User: An aspartate on a helix of my target, an MmcQ/YjbR family DNA-binding protein, meets both CDR-H1 and CDR-H3 of an antibody Fv. How does the binder sit around it?

Target: MQLAELVELVVDHTDGYECFPFNKPTRHEKIIWHVVKHQSNDKIIAMVFEKDDELLIDLKLTIEHGQQMRLIRGVEPGFHMNKEHWNTVYVNATDLTVNELINMIKESAELTI

Starting design: VH: QVQLQESGPGLVKPSETLSLTCTVSGFSILYAKLHWVRQAPGKGLEWLGVIAVYEPPIYNTPFTSRLTISVDTSKNQFSLKLSSVTAADTAVYYCARARFRAFSHWGQGTLVTVSS VL: EIVLTQSPDFQSVTPKEKVTITCRASQSIYRNLHWYQQKPDQSPKLLIKHASELASGIPSRFSGSGSGTDFTLTINSLEAEDAATYYCQQSSKSPWTFGQGTKLEIK

The predicted pose of the binder on its target:
């Protein structure tokens, strides 16, 4: 899966829109953060980024569901987000199915309303 | 390049099933949302429904009993079947791809006439 | 179902004039409103997405504005090639719906 396809997947399964609040021209941030926020309240649904040649997405789950999903290869505690609720998925290295990934995206959108 | 192309019979008899196929290229069908839209001659655009590979289709309310949308990932195709057609189903039928919830790409459209 | 009402249904205009077409939603759709141009015997073409974002390859004389329930498509300095039917479309809630269309003629 390519980065653009992943961002589109998030936007198309939520009420989200893509923005770049952490990559303004005056910043020295090396990671390009593709942030998807709710149109209705501007809260973050997901962050899509590349690091060390890996395609990554940060998603919010309930603490209990996040702990269950972290048993799957390629699902880890959130990078650059609250690690109790946020989870990082290595999209091209994970044992998650595409359907499981879509369900996690939808849950993140529900939890961030 | 993103392309969508409708194909199927241009003439269908009343009470029969209208059947169309949209062949797609230039993007991954696995992650796309694919729509059917129709336009009766001289009339406006009417949304019929949407399918994604990993989700059940969603149909516009008047069509829920007659409309089936399906996808065949091995052929890069998605299909429309509309049963029990009448003259009111005469229209140009479009397949379209939505990106970021806007119809960025459309097929050329195919006219289907329902006539005895 | 969200109803989109366009105004006017039809407008005859002179080249170089400014044209304004409105679209009103029956409930808030935030910025999930898109504009399409359709010429005779052609597929619709995306002009404006998300109320105000110009689609790729669309001339800058086209612009969009609005949010919530009231939206406007503006064509600055109309050209002969802009004769077409224009539709608004919402993607906030299923079923997705279109406005009834605005037919624009030159002259």

Reply: All structures and binding outcomes here are computed, not measured. Numbering is sequential along each chain, with H: for heavy, L: for light and no prefix for the target.

That aspartate, D12, hydrogen-bonds with H:K33 and the backbone of H:F100 and H:R101. Nearby, E8 forms salt bridges with H:R97 and H:R99, while K106 pairs with H:E55. H:Y31, H:Y54 and H:F100 cover hydrophobic patches, and the light chain reaches Q39 and S40.

User: H:S28, in CDR-H1, has no stable target contact. Any binding benefit from H:S28Y?

Reply: Yes, a predicted benefit, so this becomes the working design. The tyrosine finds no lasting partner either, and H:E55 loses a hydrogen bond to H13. The contacts don't explain the gain.

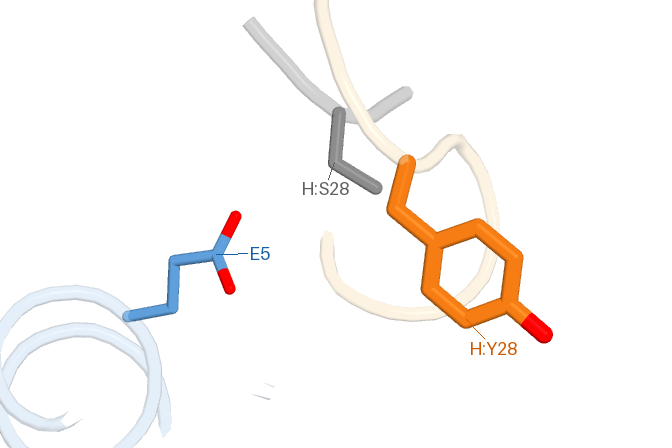
H:S28Y near E5, with the old side chain gray, the new one orange and the target blue. Here and below, any dashes link polar atoms that lie close in one sampled model; the description keeps to bonds found in a majority of the models.

User: H:K33 lies against D12 and H13 and bonds to the D12 backbone. With H:K33F and the noncontacting tyrosine reverted by H:Y28S, is binding weaker than in the working design?

Reply: Yes, it is predicted to be far weaker, and both mutations are dropped. No reliable pose emerges. Phenylalanine cannot make lysine's hydrogen bond, but the reversion also undoes a gain, so either may contribute.

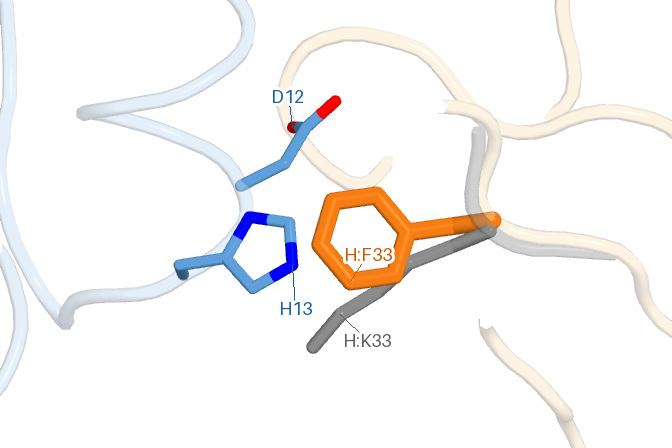
H:K33F laid onto the earlier pose, beside D12 and H13.

User: H:R101, in CDR-H3, bonds to the backbones of V11 and G16, and through its own to D12. Is H:R101K a help, a hindrance or neither?

Reply: A predicted help, and it stays. Lysine keeps the D12 bond, rests against V11 and bonds to the T14 backbone. Its compact charged tip may fit the carbonyls at this helix end better.

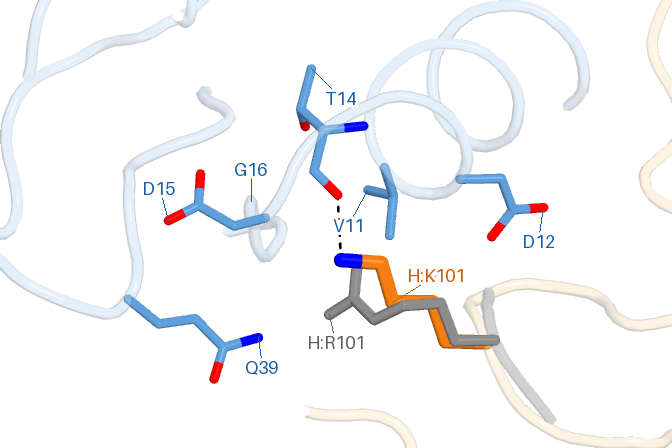
H:R101K among V11, D12, T14, D15, G16 and Q39.

User: H:K33 still holds D12 and H13, while H:A98 in CDR-H3 only grazes E8 and D12. Any binding penalty from H:K33F with H:A98L?

Reply: None; it's a computed bonus, and both carry forward. The ring lies against D12 and H13, and leucine against D12. Closer packing may repay the lost hydrogen bond. Neither earns sole credit, and the earlier setback involving H:K33F suggests context matters.

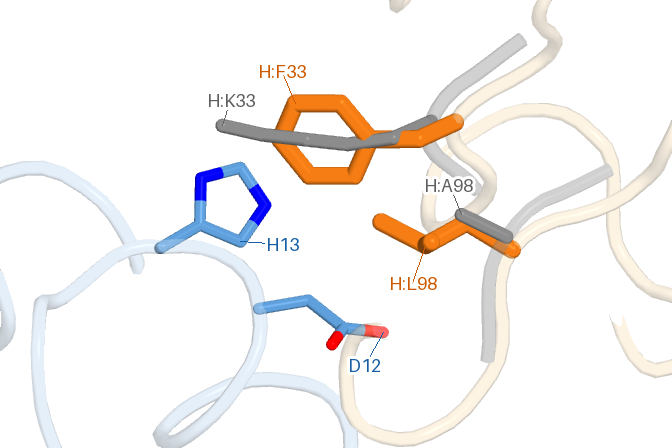
H:K33F and H:A98L beside D12 and H13.

User: H:F103 and H:S104, late in CDR-H3, stay off the target. Any benefit from H:F103L with H:S104D?

Reply: None. The pair is a large predicted liability and is discarded. The modelled complex has no dependable pose. These residues may support the loop's shape, or the added acid may suit this acidic site poorly.

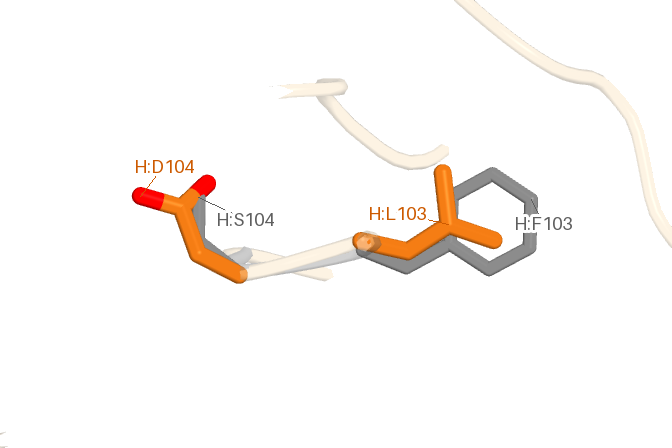
H:F103L and H:S104D laid onto the earlier pose, with no target residue close enough to draw.

User: Like H:S104, L:I29 in CDR-L1 lacks a steady contact. Does a design with H:S104A and L:I29V bind less well?

Reply: No, it is expected to bind better, so both are kept. Neither new residue engages the target, leaving the gain unexplained by contacts.

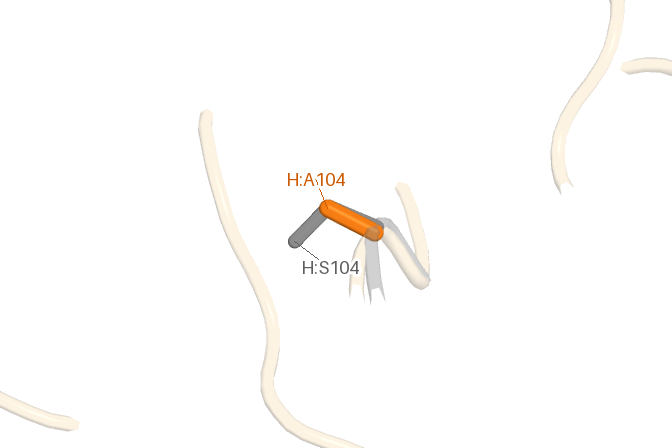
H:S104A, with no target residue in drawing range.

User: L:R31, also in CDR-L1, has no regular target partner. What is your verdict on L:R31I?

Reply: A predicted hindrance, so the working design is unchanged. Isoleucine merely brushes Q39, perhaps too little return for giving up a positive charge near an acidic surface.

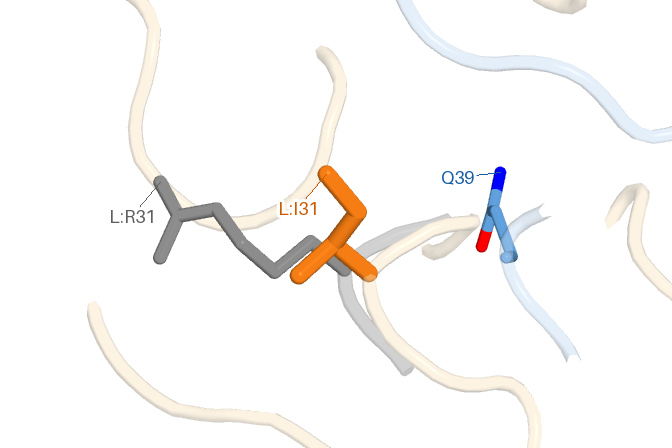
L:R31I beside Q39.

User: H:F33 covers D12 and H13, and H:L98 touches D12. Any penalty from H:F33G with H:L98Y?

Reply: Yes, a large modelled penalty, and neither is kept. Glycine loses the ring's contacts. Tyrosine still meets D12, but H:K101 stops packing there. A cavity, crowding or both could be responsible.

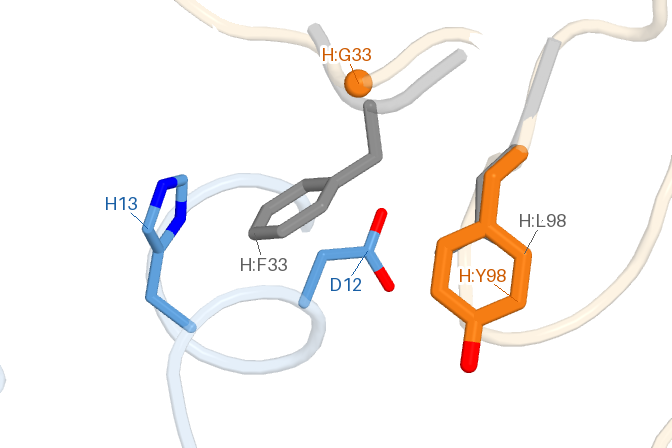
H:L98Y and H:F33G beside D12 and H13.

User: H:I58 in CDR-H2, L:A51 in CDR-L2 and L:S94 in CDR-L3 make no sustained contact. Any benefit from H:I58T, L:A51I and L:S94Y together?

Reply: Yes, a predicted benefit, and all three join the working design. None engages the target, but the L:R31 backbone gains a hydrogen bond to Q39. The set may reposition CDR-L1 indirectly.

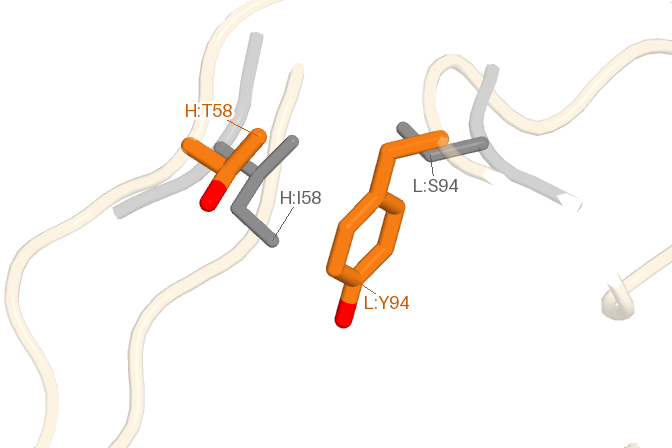
H:I58T and L:S94Y, with no target residue near enough to show.

User: H:E55, in CDR-H2, forms the salt bridge with K106. Does the H:E55Q design bind less well?

Reply: Yes, far less well by prediction, so glutamate stays. No trustworthy pose remains. Glutamine is similar in size but neutral, which points to charge as the feature that matters.

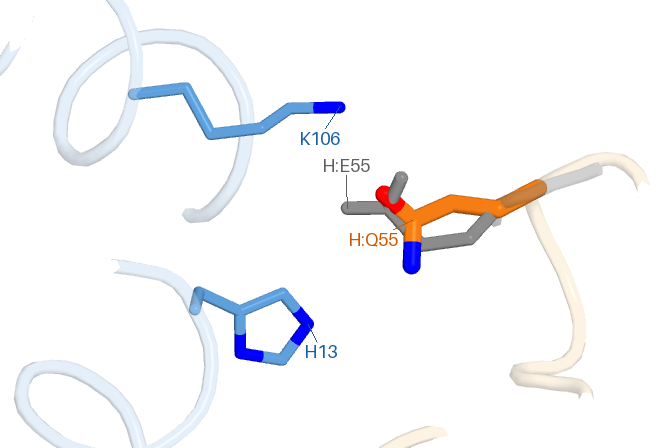
H:E55Q laid onto the earlier pose, near H13 and K106.

User: H:L98 rests against D12. Does H:L98D help, hinder or do neither?

Reply: It hinders predicted binding and is set aside. The aspartate sits near E8 and D12. H:F100 and H:K101 lose their backbone bonds to D12, and H:L30 leaves V98, although H:Y31 gains E5 and H:E55 bonds to H13. Repulsion between acids probably displaces CDR-H3.

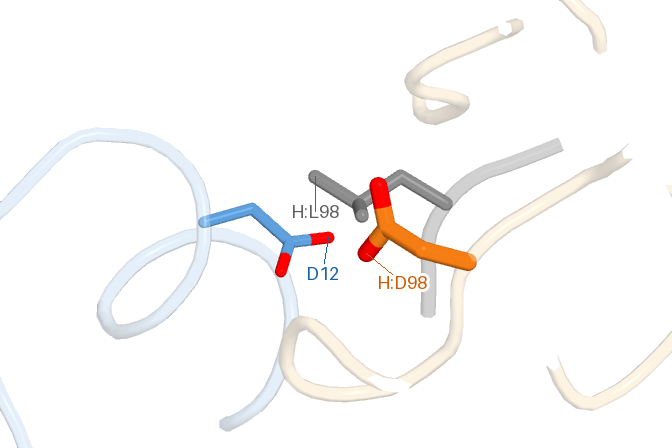
H:L98D beside D12.

User: H:F33 lies on D12 and H13, H:E55 pairs with K106, and H:R97 with E8. Any penalty from H:F33H, H:E55D and H:R97K?

Reply: Yes, a large computed penalty, so none carries forward. Each replacement keeps the same partners, so the contacts don't account for it. Conservative swaps still alter reach and geometry, but no single mutation can be blamed.

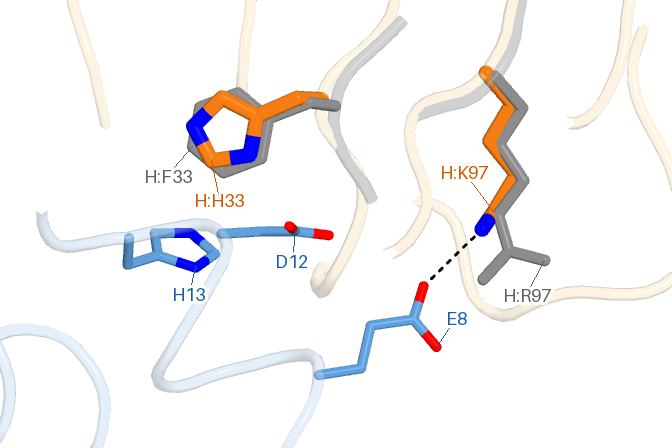
H:F33H and H:R97K with E8, D12 and H13.

User: Returning to the leucine against D12, any benefit from H:L98Y alone?

Reply: None. It's a severe predicted liability, and leucine remains. Tyrosine touches D12 while H:K101 again loses its packing there. This happens with H:F33 intact, suggesting that the bulky ring is enough to crowd the loop.

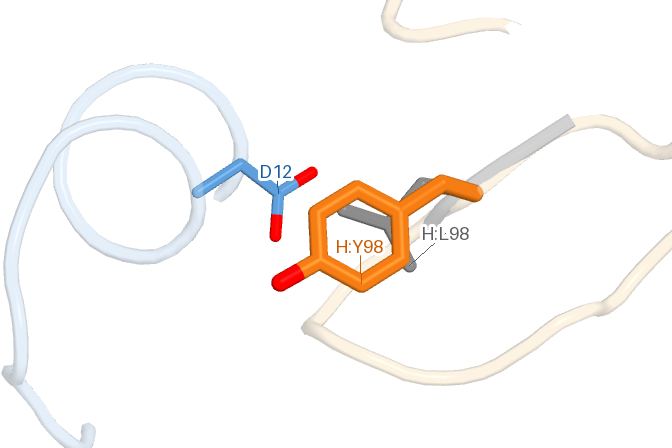
H:L98Y beside D12.

User: H:R97, in CDR-H3, bridges to E8. Does the H:R97L design bind less well?

Reply: Yes, it is modelled to bind less well, so arginine is retained. Leucine makes no lasting contact, and H:L30 slips from V98, though H:E55 gains a bond to H13. Losing the charge opposite E8 is a likely cause.

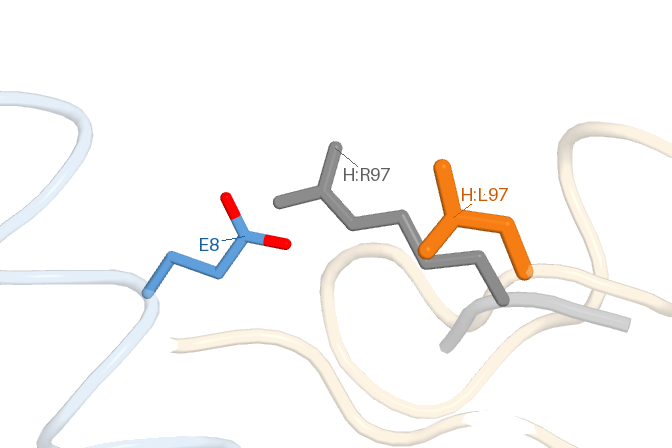
H:R97L near E8.

User: H:E55 pairs with K106 and H:R99 with E8. H:F100 covers V7, E8 and V11 and bonds to D12, while H:K101 meets V11, D12 and T14. What is your verdict on combining H:E55D, H:R99Y, H:F100Y and H:K101I?

Reply: A major predicted hindrance, and all are dropped. There is no credible pose to inspect. Removing two positive charges facing an acidic helix is a plausible cause, though the four effects cannot be separated.

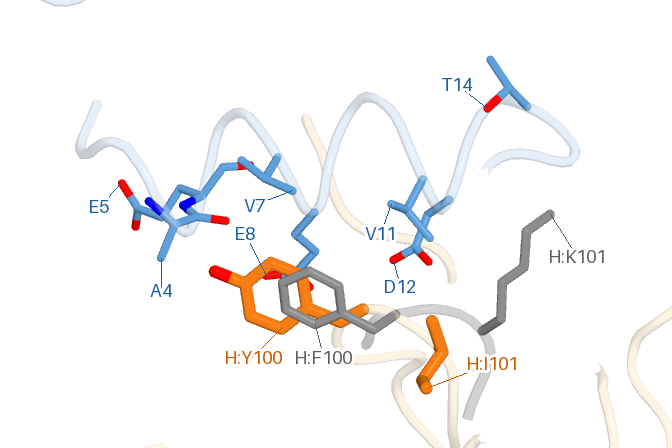
H:F100Y and H:K101I laid onto the earlier pose, with A4, E5, V7, E8, V11, D12 and T14.

User: H:Y28 now skims V98, H:Y31 covers M1, L9 and V98, H:A52 in CDR-H2 has no stable contact, and the L:R31 backbone bonds to Q39. Any penalty from H:Y28S, H:Y31L, H:A52T and L:R31I?

Reply: None; it's a predicted bonus, and all four are kept. L:I31 retains the backbone bond and nestles against Y17 and Q39. H:L31 touches only M1, and H:S28 and H:T52 stay clear. H:L30 loses V98, and H:R97 its bridge to E8.

The light-chain packing may outweigh those losses, but no mutation is isolated here. L:R31I alone hurts in an earlier background, so any value it has probably depends on its surroundings.

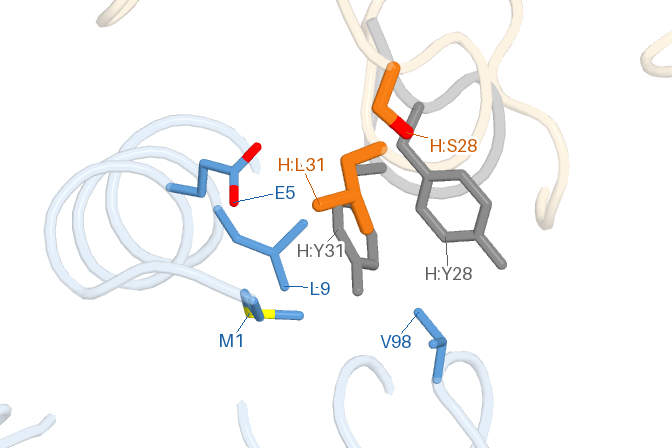
H:Y31L and H:Y28S with M1, E5, L9 and V98.

User: Which design comes out best?

Reply: That last one, with a confidently modelled interface and far better predicted binding than the start. It carries H:Y31L, H:K33F, H:A52T, H:I58T, H:A98L, H:R101K, H:S104A, L:I29V, L:R31I, L:A51I and L:S94Y.

Final design: VH: QVQLQESGPGLVKPSETLSLTCTVSGFSILLAFLHWVRQAPGKGLEWLGVITVYEPPTYNTPFTSRLTISVDTSKNQFSLKLSSVTAADTAVYYCARLRFKAFAHWGQGTLVTVSS VL: EIVLTQSPDFQSVTPKEKVTITCRASQSVYINLHWYQQKPDQSPKLLIKHISELASGIPSRFSGSGSGTDFTLTINSLEAEDAATYYCQQSSKYPWTFGQGTKLEIK

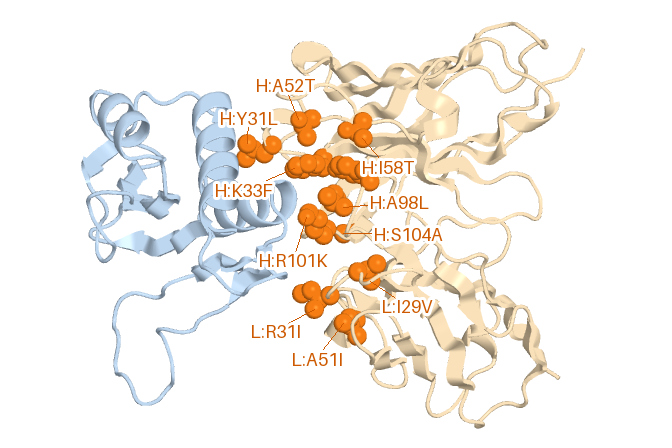
The whole final complex, with the target pale blue, the binder pale orange and side chains that differ from the start as orange spheres.

User: What does this target want from a binder?

Reply: The predictions favor a snug fit around D12: phenylalanine at H:33, leucine at H:98, and backbone hydrogen bonds from H:F100 and H:K101. They also favor complementary charge, with glutamate at H:55 facing K106 and lysine at H:101 by the helix end. Arginine beats leucine at H:97, although only H:R99 bridges to E8 in the final design.

Hydrophobic contacts complete the modelled interface, with H:F100 on V7 and V11, H:Y54 on V98 and I102, and L:I31 on Y17, while L:Y30 and L:N32 hold Q39.

The predictions argue against an acid or a bulky tyrosine at H:98, neutralizing H:E55, and stripping positive charge from CDR-H3. Conservative swaps and residues away from the interface also deserve care, since both can shift predicted binding sharply.